The binder covered a patch of a ChrR-like cupin domain-containing protein from Pseudomonadota where a loop near the N-terminus lies beside strands bearing aliphatic and aromatic side chains. It was a nanobody (VHH) of 121 residues, numbered here sequentially rather than by an antibody scheme.

Target sequence: MMLARQEERAWTDSGITGVQICPTWNGNDGDGGYLARFQAGARFPTHSHHGWEQIFVIAGAIRFNDVEMRAGDVLQVQGSDAHEACALEETLLFVAHHGGIEMLE

Starting binder: EVQLLESGGGLVQPGGSLRLSCAASGFTISESVMSWVRQAPGKGPEWVSGISARSGKTYYADSVKGRFTISRDNSKNTLYLQMNSLRAEDTAVYYCARAIAIQGEYEEWYRGQGTLVTVSS

Folding the sequences together gives this model.
Amino acid sequence: MMLARQEERAWTDSGITGVQICPTWNGNDGDGGYLARFQAGARFPTHSHHGWEQIFVIAGAIRFNDVEMRAGDVLQVQGSDAHEACALEETLLFVAHHGGIEMLE
Amino acid sequence: EVQLLESGGGLVQPGGSLRLSCAASGFTISESVMSWVRQAPGKGPEWVSGISARSGKTYYADSVKGRFTISRDNSKNTLYLQMNSLRAEDTAVYYCARAIAIQGEYEEWYRGQGTLVTVSS
Repeated sequence: MMLARQEERAWTDSGITGVQICPTWNGNDGDGGYLARFQAGARFPTHSHHGWEQIFVIAGAIRFNDVEMRAGDVLQVQGSDAHEACALEETLLFVAHHGGIEMLE
Repeated sequence: EVQLLESGGGLVQPGGSLRLSCAASGFTISESVMSWVRQAPGKGPEWVSGISARSGKTYYADSVKGRFTISRDNSKNTLYLQMNSLRAEDTAVYYCARAIAIQGEYEEWYRGQGTLVTVSS
């Protein structure tokens, strides 16, 4: 059992402008979870997935390709599905994943 | 078009120094996670050093800590690797790479063509 308290978050650079990452858990075989915070208008470039990820919008609004999501929405991404993401406002996500991503841009 | 062009490699004696440069175009290195990766003959790639985007924090593999220094000149959009106290085991092709860091490791996004460093008597 691993607890990540809100007040103990450590934000790190993702290498994508306007997007920071806070890992919550990393397991073996590419499993893990992280928080991502996007500044309004920040864009994560198109990428594909070696496994899967599940994205939960904690706060804000963000568009994945043509799909707009708001706080409370959940998106499951399978296999090689590719998407970009663009924050419509300041946004906080949680991402659970298996495997990594591949940048396509 | 994203391009990374490494230079500064060459032949050097053990204990010597070299400074590698990587000229970047098509993106802003101060807004990117950048790294140096090396590949010795017959071996897989080895991450050497990284520098974070906004904060400019630097990170090093244990094998080079205290001997190598990563830095950048944002006005020239150029990444550097100062290599001191070189050893034969540092012989490799050195690649400049643009990376992302979302899962606790540096994931390579793009790399250059490499520059050869040979450390030999």

Every structure and outcome here is a computed prediction, and none was measured at the bench.

At the start, the binder's Glu31 and Val33 in CDR1 met Thr17 and Gly15 of that target loop, while Ala53 and Arg54 in CDR2 met target Asp13. CDR3 spanned the loop, the strands and the target's C-terminal stretch. Each step made one edit to the best design so far, called the reference, and was judged against it.

## Step 1: W109K

The binder's Trp109, in CDR3, lay against target Ile16, Pro45 and Met103 and hydrogen-bonded to the backbone of target Glu105. Variant W109K was predicted to be strongly affinity-lowering, so the starting design remained the reference. No reliable binding mode emerged, probably because a flexible, charged lysine cannot cover a nonpolar patch as an indole does.

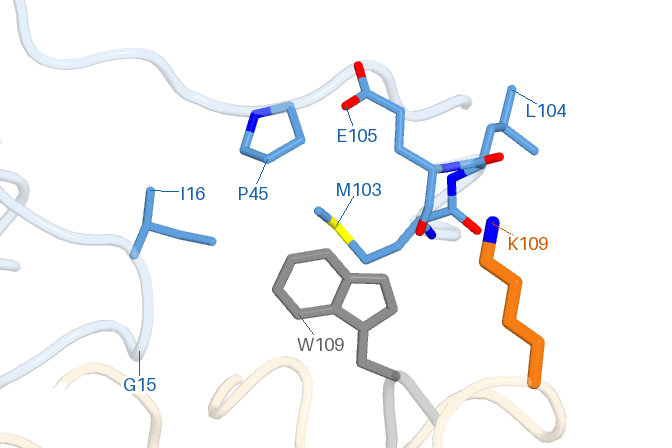
W109K laid onto the reference pose, with the old side chain gray, the new one orange and target residues, including Ile16, Pro45, Met103 and Glu105, blue. Each close-up shows one of several predicted models, with close polar atoms joined by dashes; a bond that most other predictions lack is treated as absent in the text.

## Step 2: W109Y

Tyrosine next replaced the same indole on target Ile16, Pro45 and Met103. Compared with the reference, W109Y produced far looser predicted binding. The variant could not be placed with confidence, which suggests that aromaticity alone does not supply tryptophan's breadth or hydrogen-bond geometry.

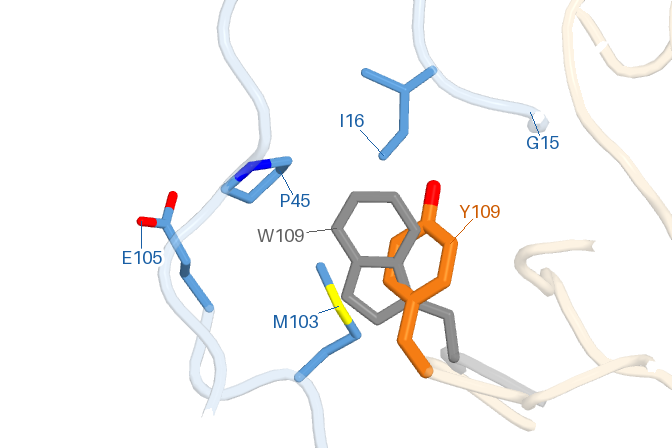
W109Y beside target Ile16, Pro45, Met103 and Glu105.

## Step 3: I102N

Ile102, also in the binder's CDR3, rested on Ile21 and Tyr34 in the target's strands. Introducing I102N was predicted to lower binding sharply. The pose became uncertain. Asparagine is close to isoleucine in size, but burying its amide against these side chains would likely cost hydration with little in return.

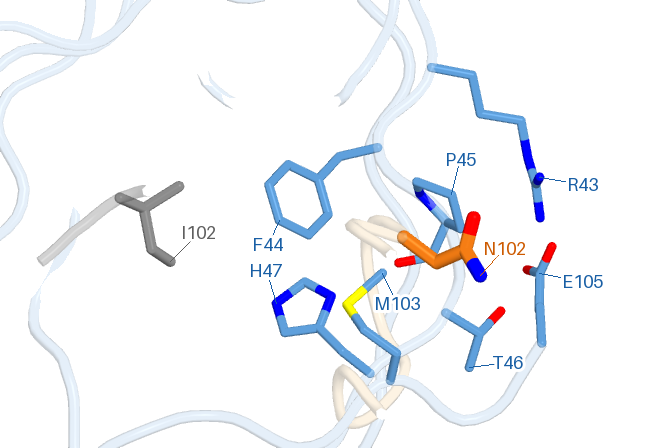
I102N laid onto the reference pose, with target Phe44, Pro45, His47 and Met103.

## Step 4: R98T

The binder's Arg98, at the base of CDR3, only grazed target Gly15. With R98T included, the binder was expected to underperform the reference by a wide margin. It had no dependable pose, and so slight a contact does not explain the loss. The arginine may help support CDR3.

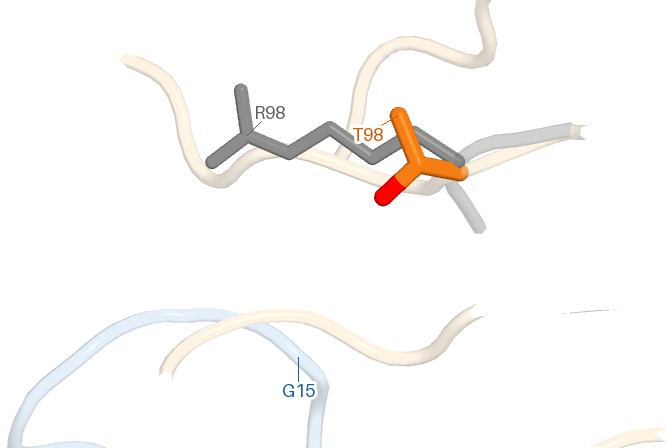
R98T superposed on the reference pose, near target Gly15.

## Step 5: W109M

This edit put methionine where the binder's Trp109 covered target Ile16, Pro45 and Met103. Variant W109M was computed to be strongly affinity-lowering. No convincing complex formed in the model. Methionine is hydrophobic, but presumably could not replace a rigid, flat ring that also carries a hydrogen-bond donor.

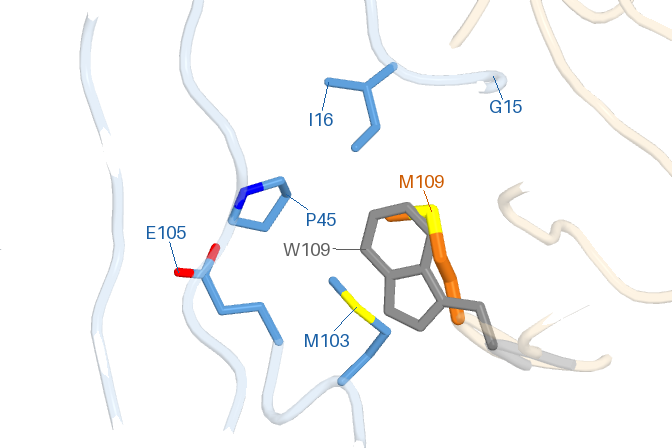
W109M with target Ile16, Pro45, Met103 and Glu105.

## Step 6: Q103F

The binder's Gln103, in CDR3, leaned on target His97 and hydrogen-bonded to the backbone of target Gly99. Relative to the reference, Q103F gave much looser modelled binding. Its placement was unresolved. Phenylalanine has no polar group to offer the target backbone, and its ring may also have been too bulky.

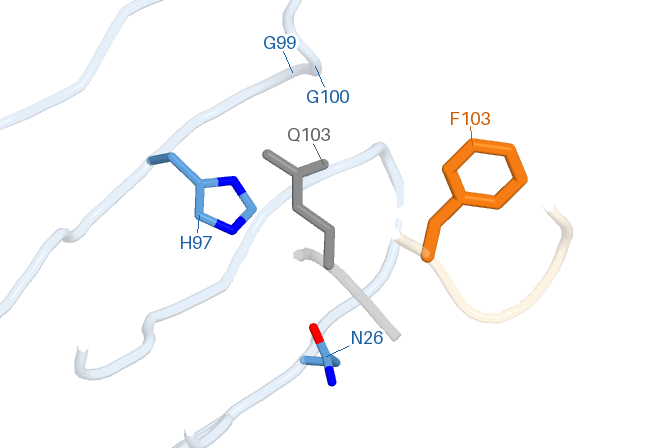
Q103F laid onto the reference pose, with target Asn26, His97, Gly99 and Gly100.

## Step 7: I102W

Tryptophan took the place of the binder's Ile102 against target Ile21 and Tyr34. Introducing I102W lowered predicted binding greatly. There was no trustworthy pose to inspect. Taken with the asparagine result, this suggests that the site selects for shape as well as nonpolar character.

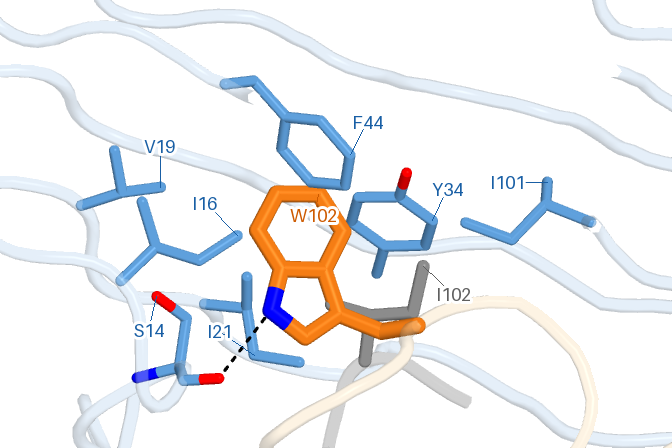
I102W among target Ile16, Ile21, Tyr34, Phe44 and Ile101.

## Step 8: W109A

Alanine replaced the binder's Trp109, the partner of target Ile16, Pro45, Met103 and Glu105. As long as it carried W109A, the binder was predicted to fall far short of the reference. The model found no firm arrangement, and a methyl group would probably leave most of this patch uncovered.

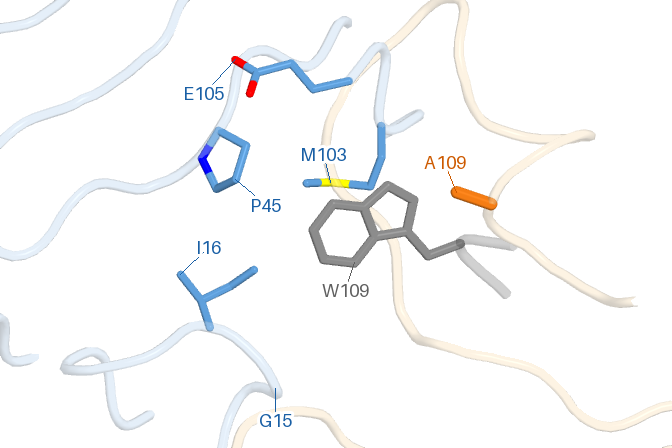
W109A superposed on the reference pose, with target Ile16, Pro45, Met103 and Glu105.

## Step 9: A101L

The binder's Ala101, in CDR3, made a main-chain hydrogen bond to the backbone of target Ser14. Variant A101L was predicted to be roughly affinity-preserving and was not carried forward. Leucine kept that bond and added no packing, while binder Glu31 lost its hydrogen bond to target Thr17. The position apparently had room for a larger side chain, though leucine made little use of it.

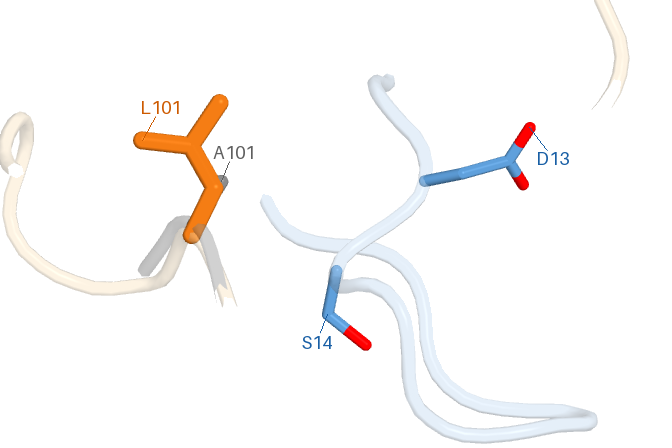
A101L next to target Asp13 and Ser14.

## Step 10: W109R

Arginine was substituted for the binder's Trp109, over target Ile16, Pro45 and Met103 and beside Glu105. Set against the reference, W109R produced far looser computed binding. No pose was well defined. A nearby glutamate might seem to invite a positive charge, but the original bond was to its backbone, and the surrounding nonpolar surface likely suits guanidinium poorly.

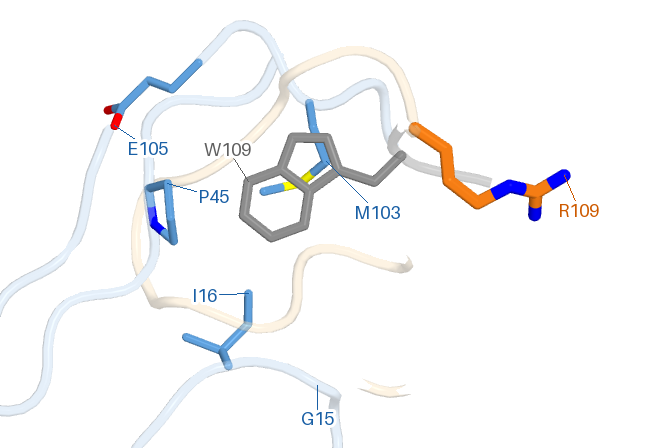
W109R laid onto the reference pose, with target Ile16, Pro45, Met103 and Glu105.

## Step 11: V33I

In CDR1, the binder's Val33 sat against target Gly15. Introducing V33I was predicted to raise binding, and this variant became the reference.

Ile33 still touched Gly15. Elsewhere, binder Arg54 gained packing against target Asp13 and binder Ile102 against target Ser14, while binder Ile100 lost contact with target Ile101. Glycine leaves the loop's backbone accessible, so the extra carbon may have given a closer fit there and shifted the neighboring contacts.

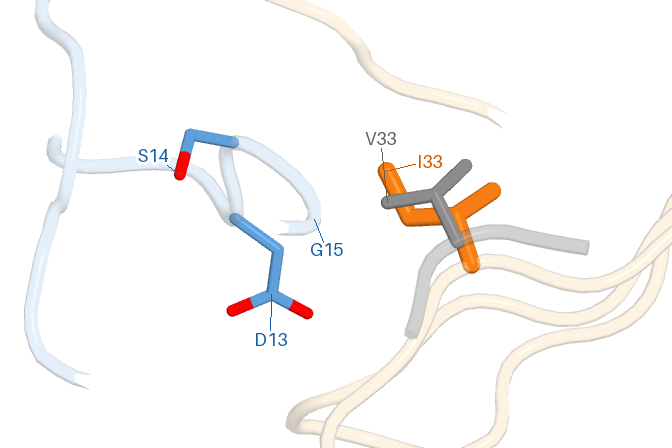
V33I against target Asp13, Ser14 and Gly15.

## Step 12: I33P

The binder's new Ile33, on target Gly15, was changed to proline. With I33P present, the binder was expected to trail the reference badly, and isoleucine stayed. The complex could not be modelled reliably. Proline shortens the side chain's reach and constrains the backbone, either of which could spoil the fit of CDR1.

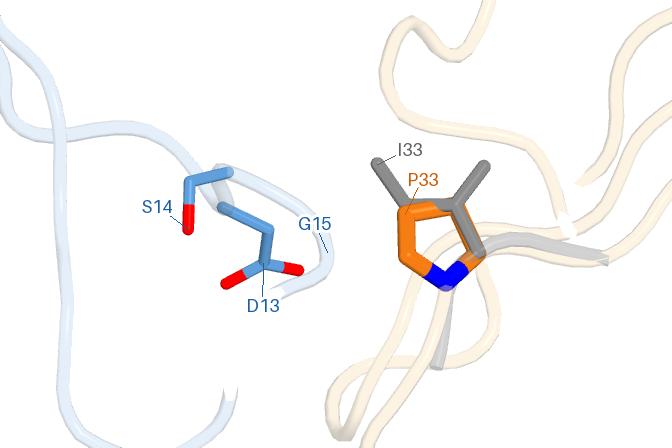
I33P superposed on the reference pose, with target Asp13, Ser14 and Gly15.

## Step 13: A99L

Ala99, early in the binder's CDR3, made only glancing contact with target Gly15. Variant A99L was modelled as strongly affinity-lowering. It gave no credible pose, and the contacts offer little explanation. Leucine may simply have crowded the base of the loop.

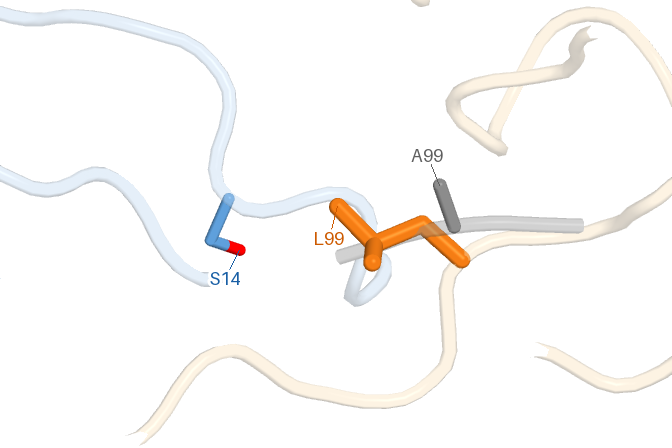
A99L laid onto the reference pose, near target Ser14.

## Step 14: G104N

The binder's Gly104, midway along CDR3, just brushed target Asn26. Compared with the reference, G104N gave much looser predicted binding. The binding mode was left in doubt. That marginal contact hardly accounts for the result, but the loop may need glycine's small size or its freedom of backbone angles.

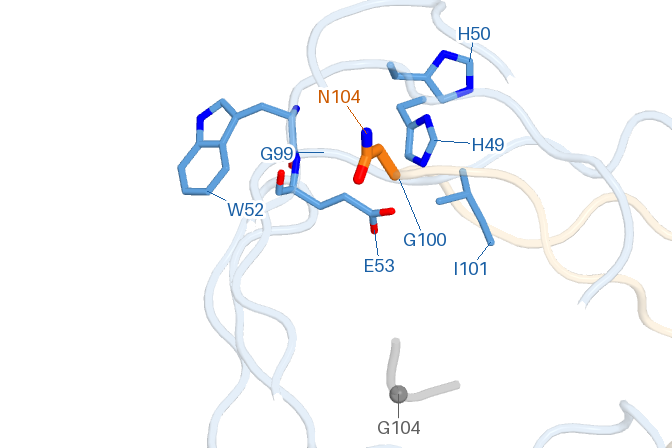
G104N laid onto the reference pose, with target His49, His50, Trp52, Glu53 and Gly99.

## Step 15: I100L

In the reference, the binder's Ile100 in CDR3 nestled against target Ile16 and Met103. Introducing I100L was computed to lower binding steeply. No secure placement was found. Since leucine has the same volume and similar hydrophobicity, isoleucine's branch at the beta carbon probably mattered, for either packing or loop conformation.

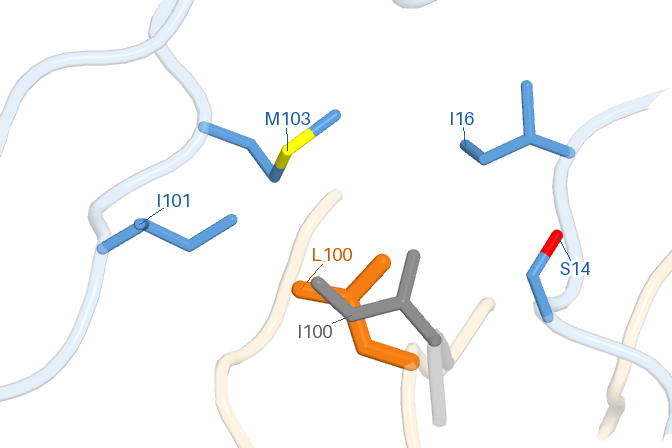
I100L superposed on the reference pose, with target Ser14, Ile16, Ile101 and Met103.

## Step 16: I102T

By now the binder's Ile102 touched target Ser14, Ile21, Tyr34 and Phe44. Carrying I102T, the binder was predicted to lag far behind the reference. Its pose was again uncertain. Threonine keeps the beta branch but is smaller and polar, so it likely filled this largely hydrophobic site poorly.

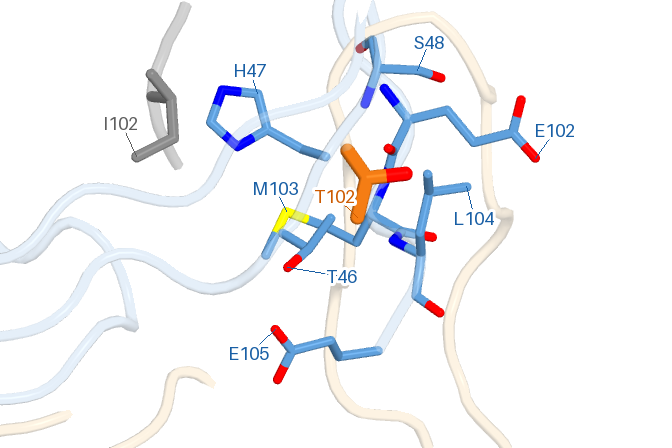
I102T laid onto the reference pose, with target Thr46, His47, Ser48 and Met103.

## Step 17: A101Y

Tyrosine replaced the binder's Ala101, which met target Ser14 through a bond between their backbones. Variant A101Y was predicted to be strongly affinity-enhancing and became the reference, with V33I retained.

Tyr101 kept the backbone bond and packed against target Thr12, Ser14, Ile21 and Pro23. Binder Ile33 now also reached target Ser14, binder Arg98 hydrogen-bonded to the backbone of target Gly15, and binder Ile102 traded target Ser14 for target Ile101. The bond from binder Glu31 to target Thr17 was lost. The gain probably came from the broad ring bridging the target's loop and strand, a surface that neither alanine nor leucine had engaged.

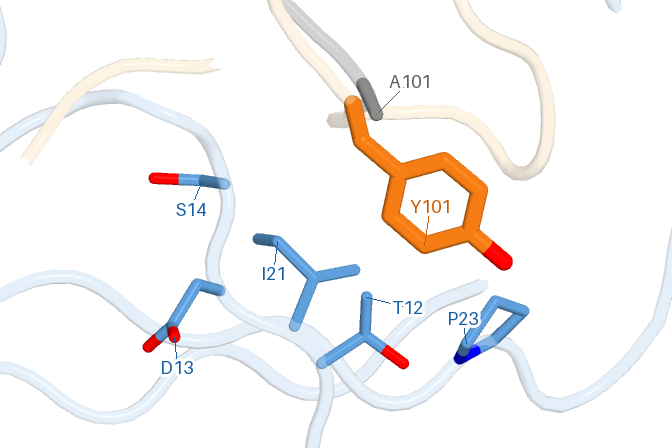
A101Y with target Thr12, Asp13, Ser14, Ile21 and Pro23.

## Step 18: I33S

Serine was tried in place of the binder's Ile33, which lay across target Ser14 and Gly15. Relative to the reference, I33S produced far looser modelled binding. The variant had no well-supported pose. Along with the valine and proline results, this points to a need for a branched, nonpolar side chain against the loop.

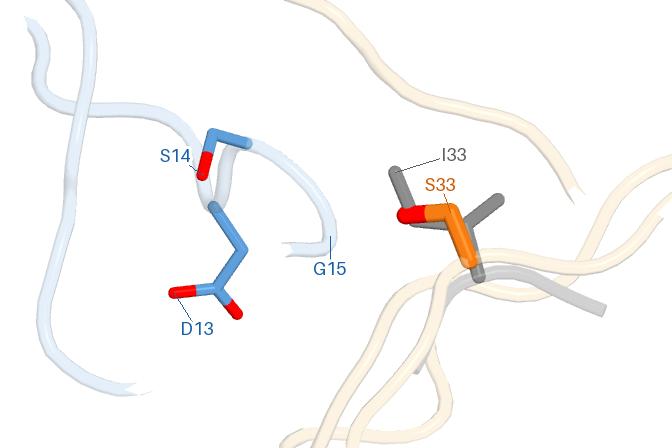
I33S beside target Asp13, Ser14 and Gly15.

## Step 19: Y101P

The binder's Tyr101 covered target Thr12, Ser14, Ile21 and Pro23 while bonding to the Ser14 backbone. Introducing Y101P was expected to lower binding severely, so tyrosine stayed. No reliable complex was obtained. Proline lacks both the aromatic ring and a backbone NH, so it likely gave up the packing and disturbed the main-chain pairing.

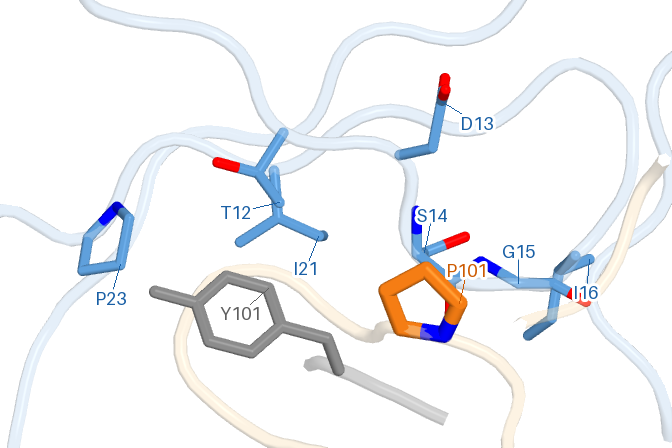
Y101P laid onto the reference pose, with target Thr12, Ser14, Ile21 and Pro23.

## The resulting design

The best design was V33I/A101Y, with a confidently modelled interface and far better predicted binding than the start.

Final binder: EVQLLESGGGLVQPGGSLRLSCAASGFTISESIMSWVRQAPGKGPEWVSGISARSGKTYYADSVKGRFTISRDNSKNTLYLQMNSLRAEDTAVYYCARAIYIQGEYEEWYRGQGTLVTVSS

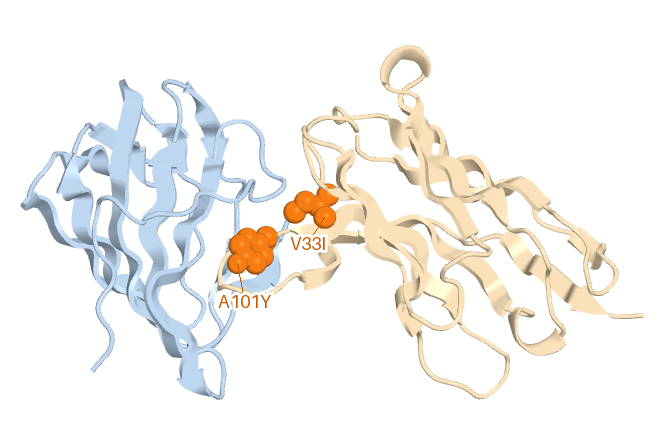
The whole final complex, with the target pale blue, the binder pale orange and the V33I/A101Y side chains as orange spheres.

## What the target asks of a binder

The predictions favored an interface carried mainly by CDR3, with closely matched hydrophobic shapes. They preferred isoleucine at binder position 100, against target Ile16 and Met103, and at 102, against target Ile21, Tyr34, Phe44 and Ile101. Between them, tyrosine at 101 did best, pairing with the backbone of target Ser14 and reaching target Thr12, Ile21 and Pro23. At binder position 109, no tested substitute approached tryptophan, which in the final model covered target Pro45 and Met103 and bonded to the Glu105 backbone.

Around this core, the models favored binder Ile33 over target Ser14 and Gly15, with polar partners for the target's backbone: binder Arg98 for Gly15 and binder Gln103 for Gly99 and, through a backbone hydrogen bond, Asn26. Binder Arg54 formed a salt bridge with target Asp13, although no edit tested its worth.

The predictions argued against polar or oversized residues at binder position 102, phenylalanine at 103, serine at 33, and proline at 33 or 101. They also favored leaving binder Arg98, Ala99 and Gly104 alone, since even residues with faint target contacts may hold CDR3 in the shape this surface requires.